Nanobody design against a bacterial flavin reductase family protein

The target was a bacterial protein of the flavin reductase family, possibly a single domain of it.

Target sequence: MQASRYLKQADSLMERIKTGAFLTAKAASAVNTMTIGWATIGYIWQKPVFMVAVRDSRHTFALLEKTDNFTVSIPAGDEYNKAIAYCGTKSGRDFDKFKQCNLQQKKAKCVESPIIDIPGVHYECKIIYKSAMDNAFLDPALEKLYPNKDYHTLYFGEIVACYEIT

The site combined a helix and loop running from Asn81 to Lys90 with a neighbouring surface that included Thr19, Gly20, Gly37, Trp38, Arg55, Pro147 and His152.

Starting nanobody: QVKLEESGGGLVQAGGSLRLSCAASGSTSKINAMGWFRQAPGKEREFVADIFFIGGDTYYADSVKGRFTIYRDNYKNTVYLQMNSLKPEDTAVYYCNAYVLRLENKYWGQGTQVTVSS

Residues were numbered sequentially along each chain, without an antibody numbering scheme. All structures and binding effects were computed, and none was measured. Each mutant was made from the best design so far, called the baseline, and compared with it.

1. Changing asparagine 105 to leucine in CDR3 was predicted to be neutral. Leucine rested against the target's Arg55 and Pro147 just as asparagine had, suggesting that the amide was dispensable. Small contact changes elsewhere brought no net gain, and the baseline kept Asn105.

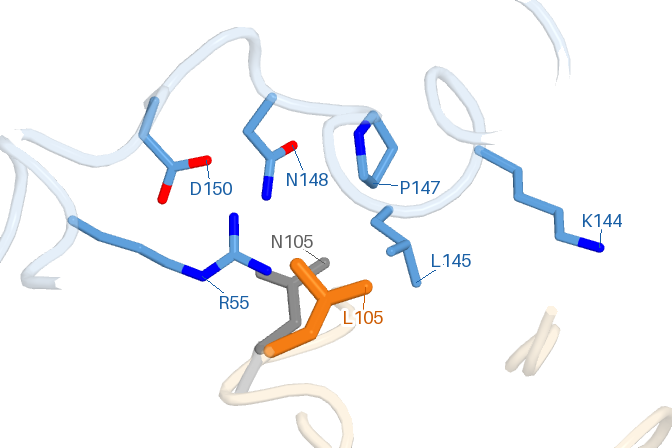
Asparagine 105 to leucine beside target Arg55 and Pro147, with the old side chain gray, the new one orange and target residues blue. Only one of the repeated predictions is pictured each time, with dashes for its possible hydrogen bonds; the text counts only contacts that most of the models share.

2. The CDR2 edit aspartate 57 to threonine was predicted to be strongly deleterious. Asp57 had formed a salt bridge with the target's Lys82, and the mutant could not be placed reliably on the target. Threonine is uncharged, so losing that pairing was the likely cause.

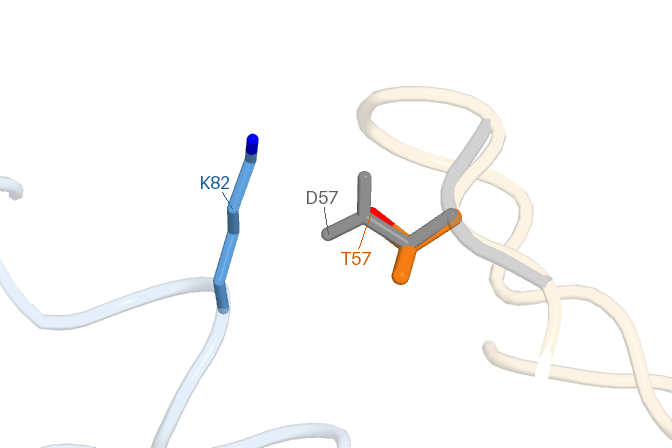
Aspartate 57 to threonine near target Lys82, with the mutant laid onto the earlier design's pose.

3. Aspartate 50 to glutamate, also in CDR2, was predicted to be highly deleterious. The original side chain had made a salt bridge with the target's Lys90. Glutamate preserved the charge, yet no dependable binding arrangement emerged. Its extra methylene may have put the carboxylate in an unsuitable place.

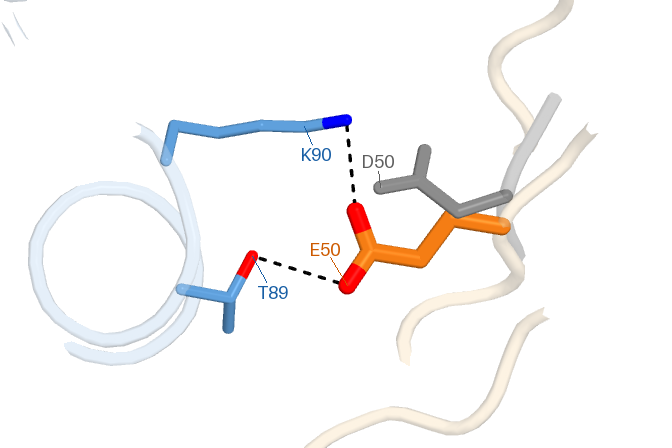
Aspartate 50 to glutamate, with target Thr89 and Lys90.

4. Replacing phenylalanine 52 with isoleucine in CDR2 was predicted to be beneficial. The ring had lain across the target's Ala85, Tyr86, Thr89 and Lys90, whereas isoleucine kept only Ala85. Meanwhile, binder Ala33 reached target Thr89, binder Ile54 reached target Lys82, and binder Leu101 reached target Thr35. The smaller hydrophobic side chain perhaps let the surrounding loops settle closer. This mutant became the baseline.

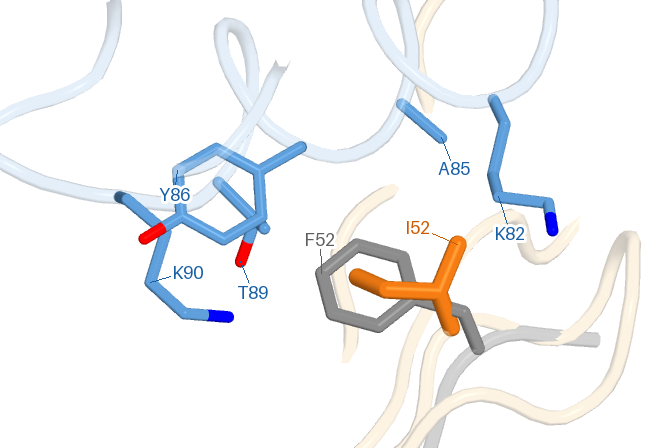
Phenylalanine 52 to isoleucine, with target Ala85, Tyr86, Thr89 and Lys90.

5. For tyrosine 59 to lysine in CDR2, the effect was predicted to be strongly deleterious. Tyr59 had leaned on the target's Tyr86 and Lys90, and without it the complex could not be modelled with confidence. Lysine removed a broad aromatic surface and would have brought positive charge near target Lys90; either could have contributed.

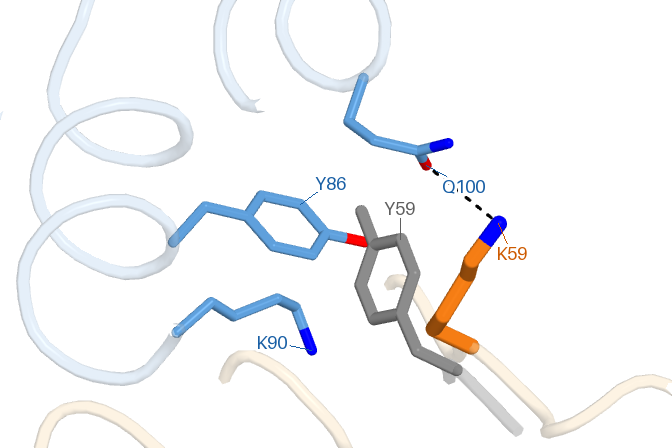
Tyrosine 59 to lysine, with target Tyr86, Lys90 and Gln100.

6. Aspartate 50 to serine was predicted to be deleterious. The salt bridge to target Lys90 disappeared, and serine only grazed target Tyr86 and Thr89. Target Thr89 also lost its contact with binder Ala33 and its backbone hydrogen bond from binder Lys106. Taken with the glutamate mutant, this suggested that position 50 needed both negative charge and aspartate's short reach.

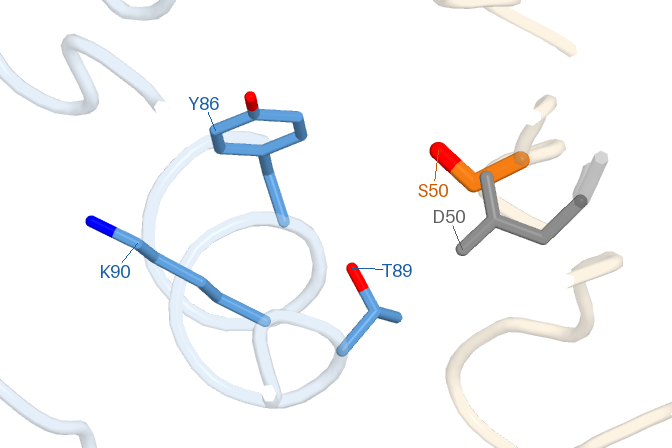
Aspartate 50 to serine, with target Tyr86, Thr89 and Lys90.

7. In CDR3, leucine 101 to phenylalanine was predicted to be deleterious. The ring retained leucine's contacts with the target's Thr19, Gly20 and Thr35 and added Ile36 and Gly37. Further along the loop, however, binder Glu104, Asn105 and Lys106 lost packing against target Gly37, Arg55 and Thr89, respectively. The added bulk may have unseated these neighbours, outweighing gains elsewhere.

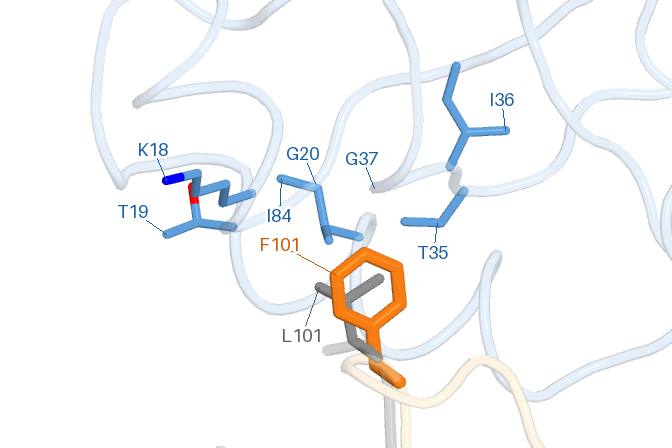
Leucine 101 to phenylalanine, with target Thr19, Gly20, Thr35, Ile36 and Gly37.

8. Changing asparagine 105 to glycine was predicted to be severely deleterious, and the model gave no trustworthy placement. Glycine had no side chain to set against the target's Arg55 and Pro147, and it would also have made CDR3 more flexible. Since leucine had been tolerated, having some bulk here seemed to matter more than polarity.

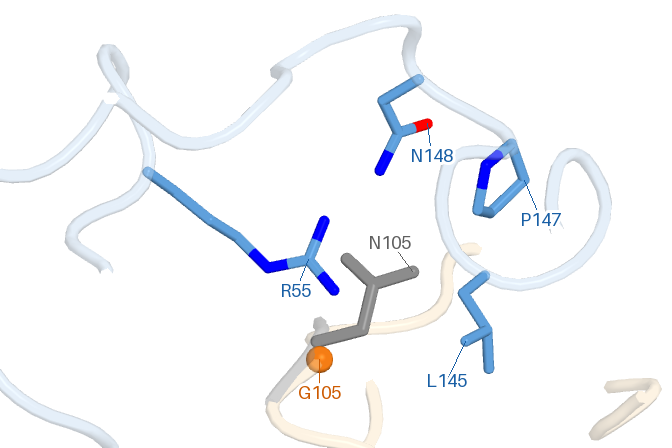
Asparagine 105 to glycine, with target Arg55, Leu145, Pro147 and Asn148.

9. The CDR3 edit leucine 103 to threonine was predicted to be deleterious. The residue's backbone still hydrogen-bonded to target Arg55, and threonine added a contact with target Leu145. Binder Asn105 switched from resting against that arginine to hydrogen-bonding with it. These changes did not readily explain the decline.

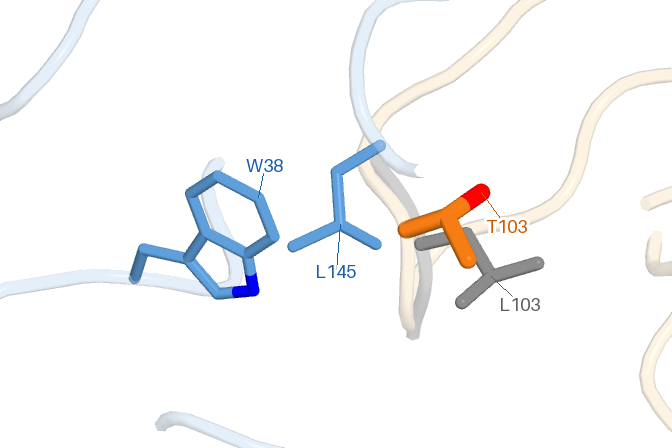
Leucine 103 to threonine, with target Trp38 and Leu145.

10. Lysine 106 to tyrosine, in CDR3, was predicted to be deleterious. Lysine had lain against target Thr89 and hydrogen-bonded to its backbone. Tyrosine stayed against Thr89 but bonded to the backbone of target Gly88 instead, while its own backbone bonded to target Asn148. A flexible, charged amine may have suited the backbone at Thr89 better than a rigid phenol did.

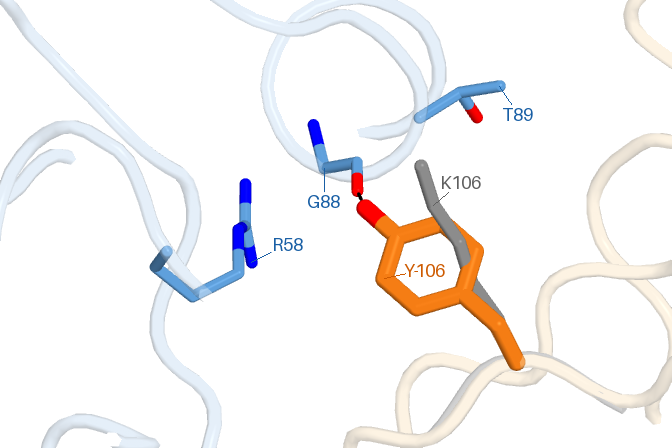
Lysine 106 to tyrosine, with target Arg58, Gly88 and Thr89.

11. Shrinking tyrosine 99 to serine in CDR3 was predicted to be deleterious. The ring had covered the target's Gly88 and Thr89, while serine scarcely reached Thr89. Some contacts formed elsewhere, but binder Leu101, Glu104 and Asn105 lost packing against target Thr19, Gly37 and Arg55, respectively. The tyrosine probably helped position the loop as well as supplying surface of its own.

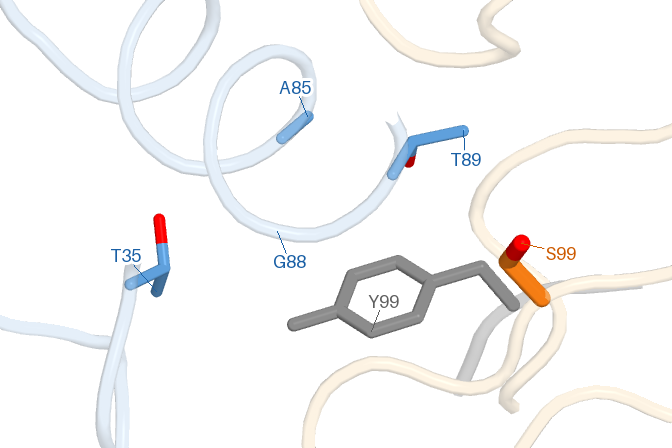
Tyrosine 99 to serine, with target Thr35, Ala85, Gly88 and Thr89.

12. With leucine 101 changed to arginine, the effect was predicted to be strongly deleterious. No credible complex was obtained. Leucine had occupied an uncharged patch formed by the target's Thr19, Gly20 and Thr35. Arginine was plausibly too long for it, and its charge would have been costly to bury, particularly with target Lys18 nearby.

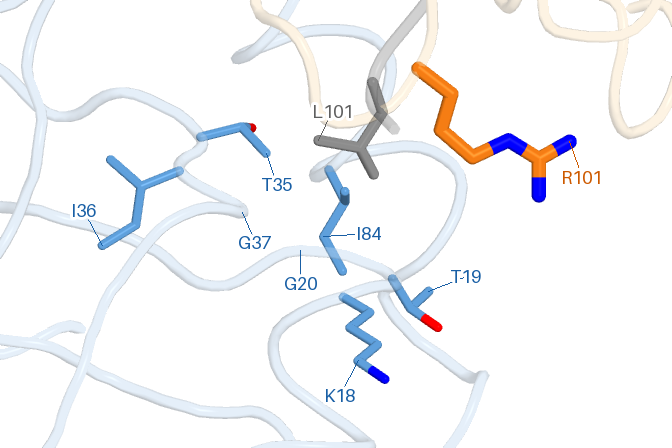
Leucine 101 to arginine, with target Lys18, Thr19, Gly20 and Thr35.

13. Glutamate 104 to arginine, in CDR3, was predicted to be highly deleterious. Glu104 had nestled against the target's Gly37 and Trp38, hydrogen-bonding to their backbone and to His152, while its own backbone bonded to target Arg55. The mutant's placement was unreliable. A larger, positive side chain was presumably a poor match for a spot that had held a carboxylate close to an arginine.

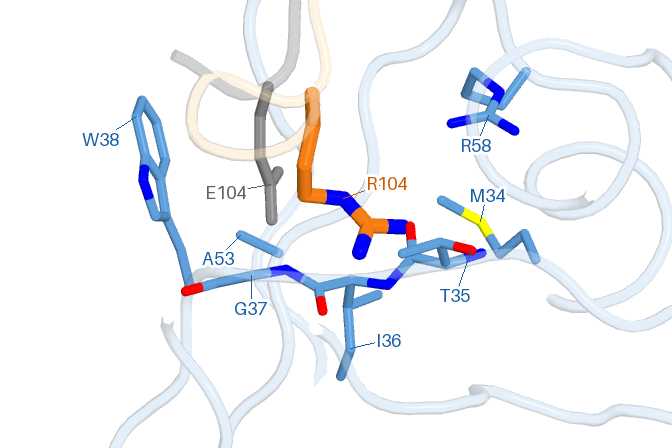
Glutamate 104 to arginine near target Gly37, Trp38 and Arg58, with the mutant laid onto the earlier design's pose.

14. The CDR2 edit glycine 55 to asparagine was predicted to be strongly deleterious, leaving the nanobody's position on the target uncertain. Binder Gly55 had only brushed target Lys82, so its contacts did not account for the effect. The loop may have depended on glycine's backbone freedom or lacked room for a side chain.

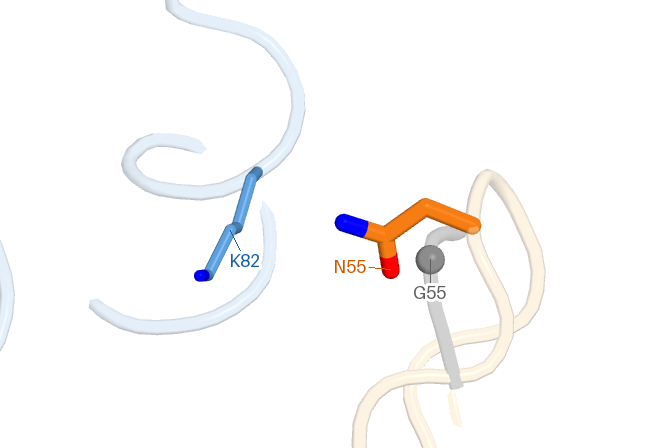
Glycine 55 to asparagine, with target Lys82.

15. Exchanging arginine 102 for lysine in CDR3 was predicted to be neutral. Both residues hydrogen-bonded to target Trp38 through their own backbone, which probably explained why swapping one long, basic side chain for another mattered little. The baseline retained Arg102.

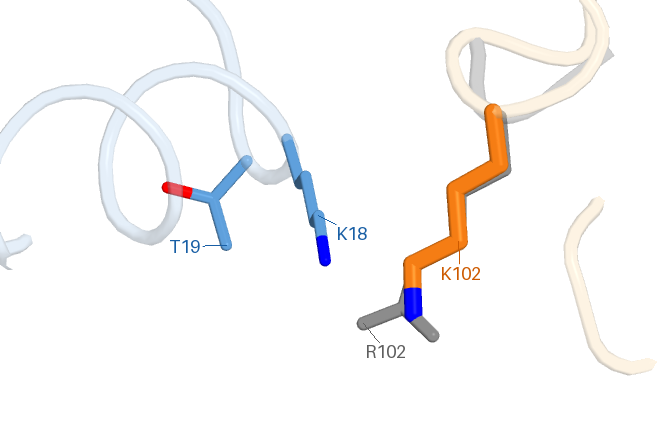
Arginine 102 to lysine, with target Lys18 and Thr19.

16. Glutamate 104 to aspartate was predicted to be beneficial. Aspartate remained against target Trp38 and kept the hydrogen bonds to target His152 and Arg55. It gave up the bonds to the backbone of target Gly37 and Trp38 and the packing against Gly37, and binder Leu101 left target Thr35. Lost contacts could not explain an improvement, but a shorter acid may have fitted with less strain. The edit joined Ile52 in the baseline.

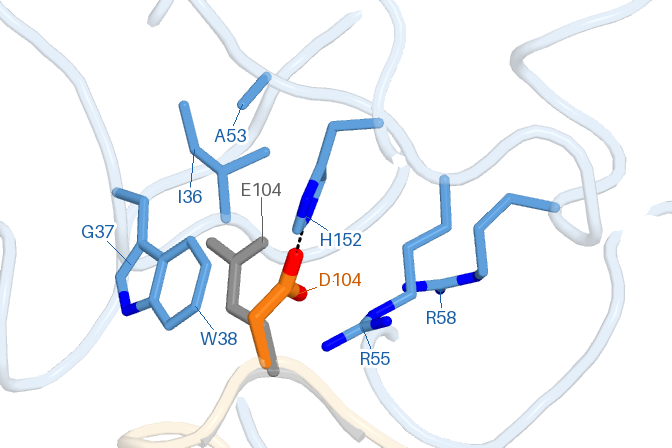
Glutamate 104 to aspartate, with target Gly37, Trp38, Arg55 and His152.

17. Trimming leucine 101 to alanine was predicted to be deleterious. Where leucine had rested on the target's Thr19 and Gly20, alanine came only into marginal contact with Lys18, Thr19 and Gly37. New contacts appeared, including a backbone hydrogen bond between binder Arg102 and target Lys18, but binder Leu103 lost its bond to target Arg55. Alongside the phenylalanine and arginine mutants, this pointed to a preference for a medium-sized hydrophobic residue.

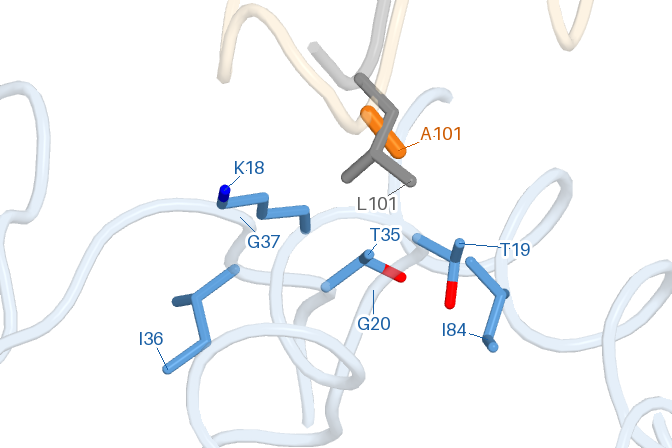
Leucine 101 to alanine, with target Lys18, Thr19, Gly20 and Gly37.

18. Leucine 103 to aspartate was predicted to be beneficial, and the edit was carried forward. Aspartate kept the backbone hydrogen bond to target Arg55 and added a contact with target Leu145. Threonine had done the same and fared worse, so that contact alone was not the explanation. Negative charge may have suited the basic surroundings, although no salt bridge was seen, and the threonine mutant had been tested before Asp104 was introduced.

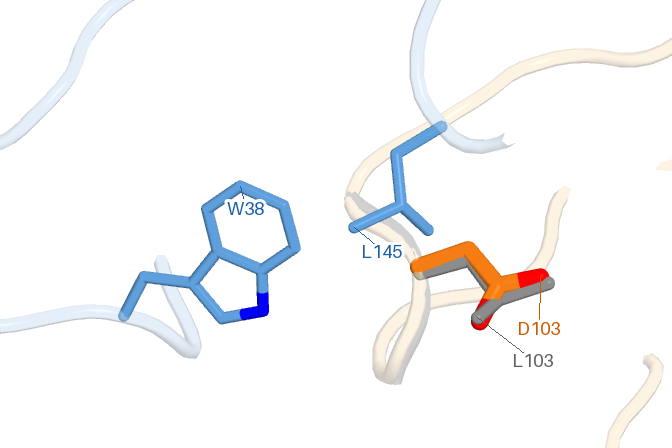
Leucine 103 to aspartate, with target Trp38 and Leu145.

The best design overall carried three edits: phenylalanine 52 to isoleucine, glutamate 104 to aspartate and leucine 103 to aspartate. It was predicted to be a large improvement on the starting nanobody, with moderate confidence in the modelled interface.

Final nanobody: QVKLEESGGGLVQAGGSLRLSCAASGSTSKINAMGWFRQAPGKEREFVADIIFIGGDTYYADSVKGRFTIYRDNYKNTVYLQMNSLKPEDTAVYYCNAYVLRDDNKYWGQGTQVTVSS

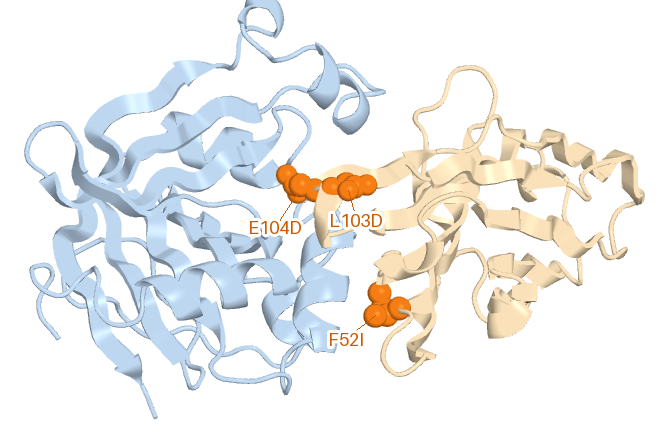
The whole final complex, with the target pale blue, the binder pale orange and side chains that differ from the start as orange spheres.

In CDR2, the predictions favored aspartates at binder positions 50 and 57, paired with the target's Lys90 and Lys82. They also favored a compact hydrophobic residue at 52 against target Ala85, glycine at 55, and tyrosine at 59 against target Tyr86 and Lys90.

In CDR3, they favored tyrosine at 99 over target Gly88 and Thr89, leucine at 101 against target Thr19 and Gly20, and lysine at 106 reaching the backbone of target Thr89. Short acidic side chains did best at 103 and 104, near the target's Trp38, Arg55, Leu145 and His152. Position 102 accepted either arginine or lysine, and 105 accepted either asparagine or leucine against target Arg55 and Pro147.

The predictions argued against removing either CDR2 salt bridge, lengthening Asp50, placing positive charge at 59, 101 or 104, and stripping side-chain bulk from 99, 101 or 105. Extra contact was not a dependable guide, since larger rings at 52 and 101 touched more of the target yet fared worse than the aliphatic residues that appeared to fit there.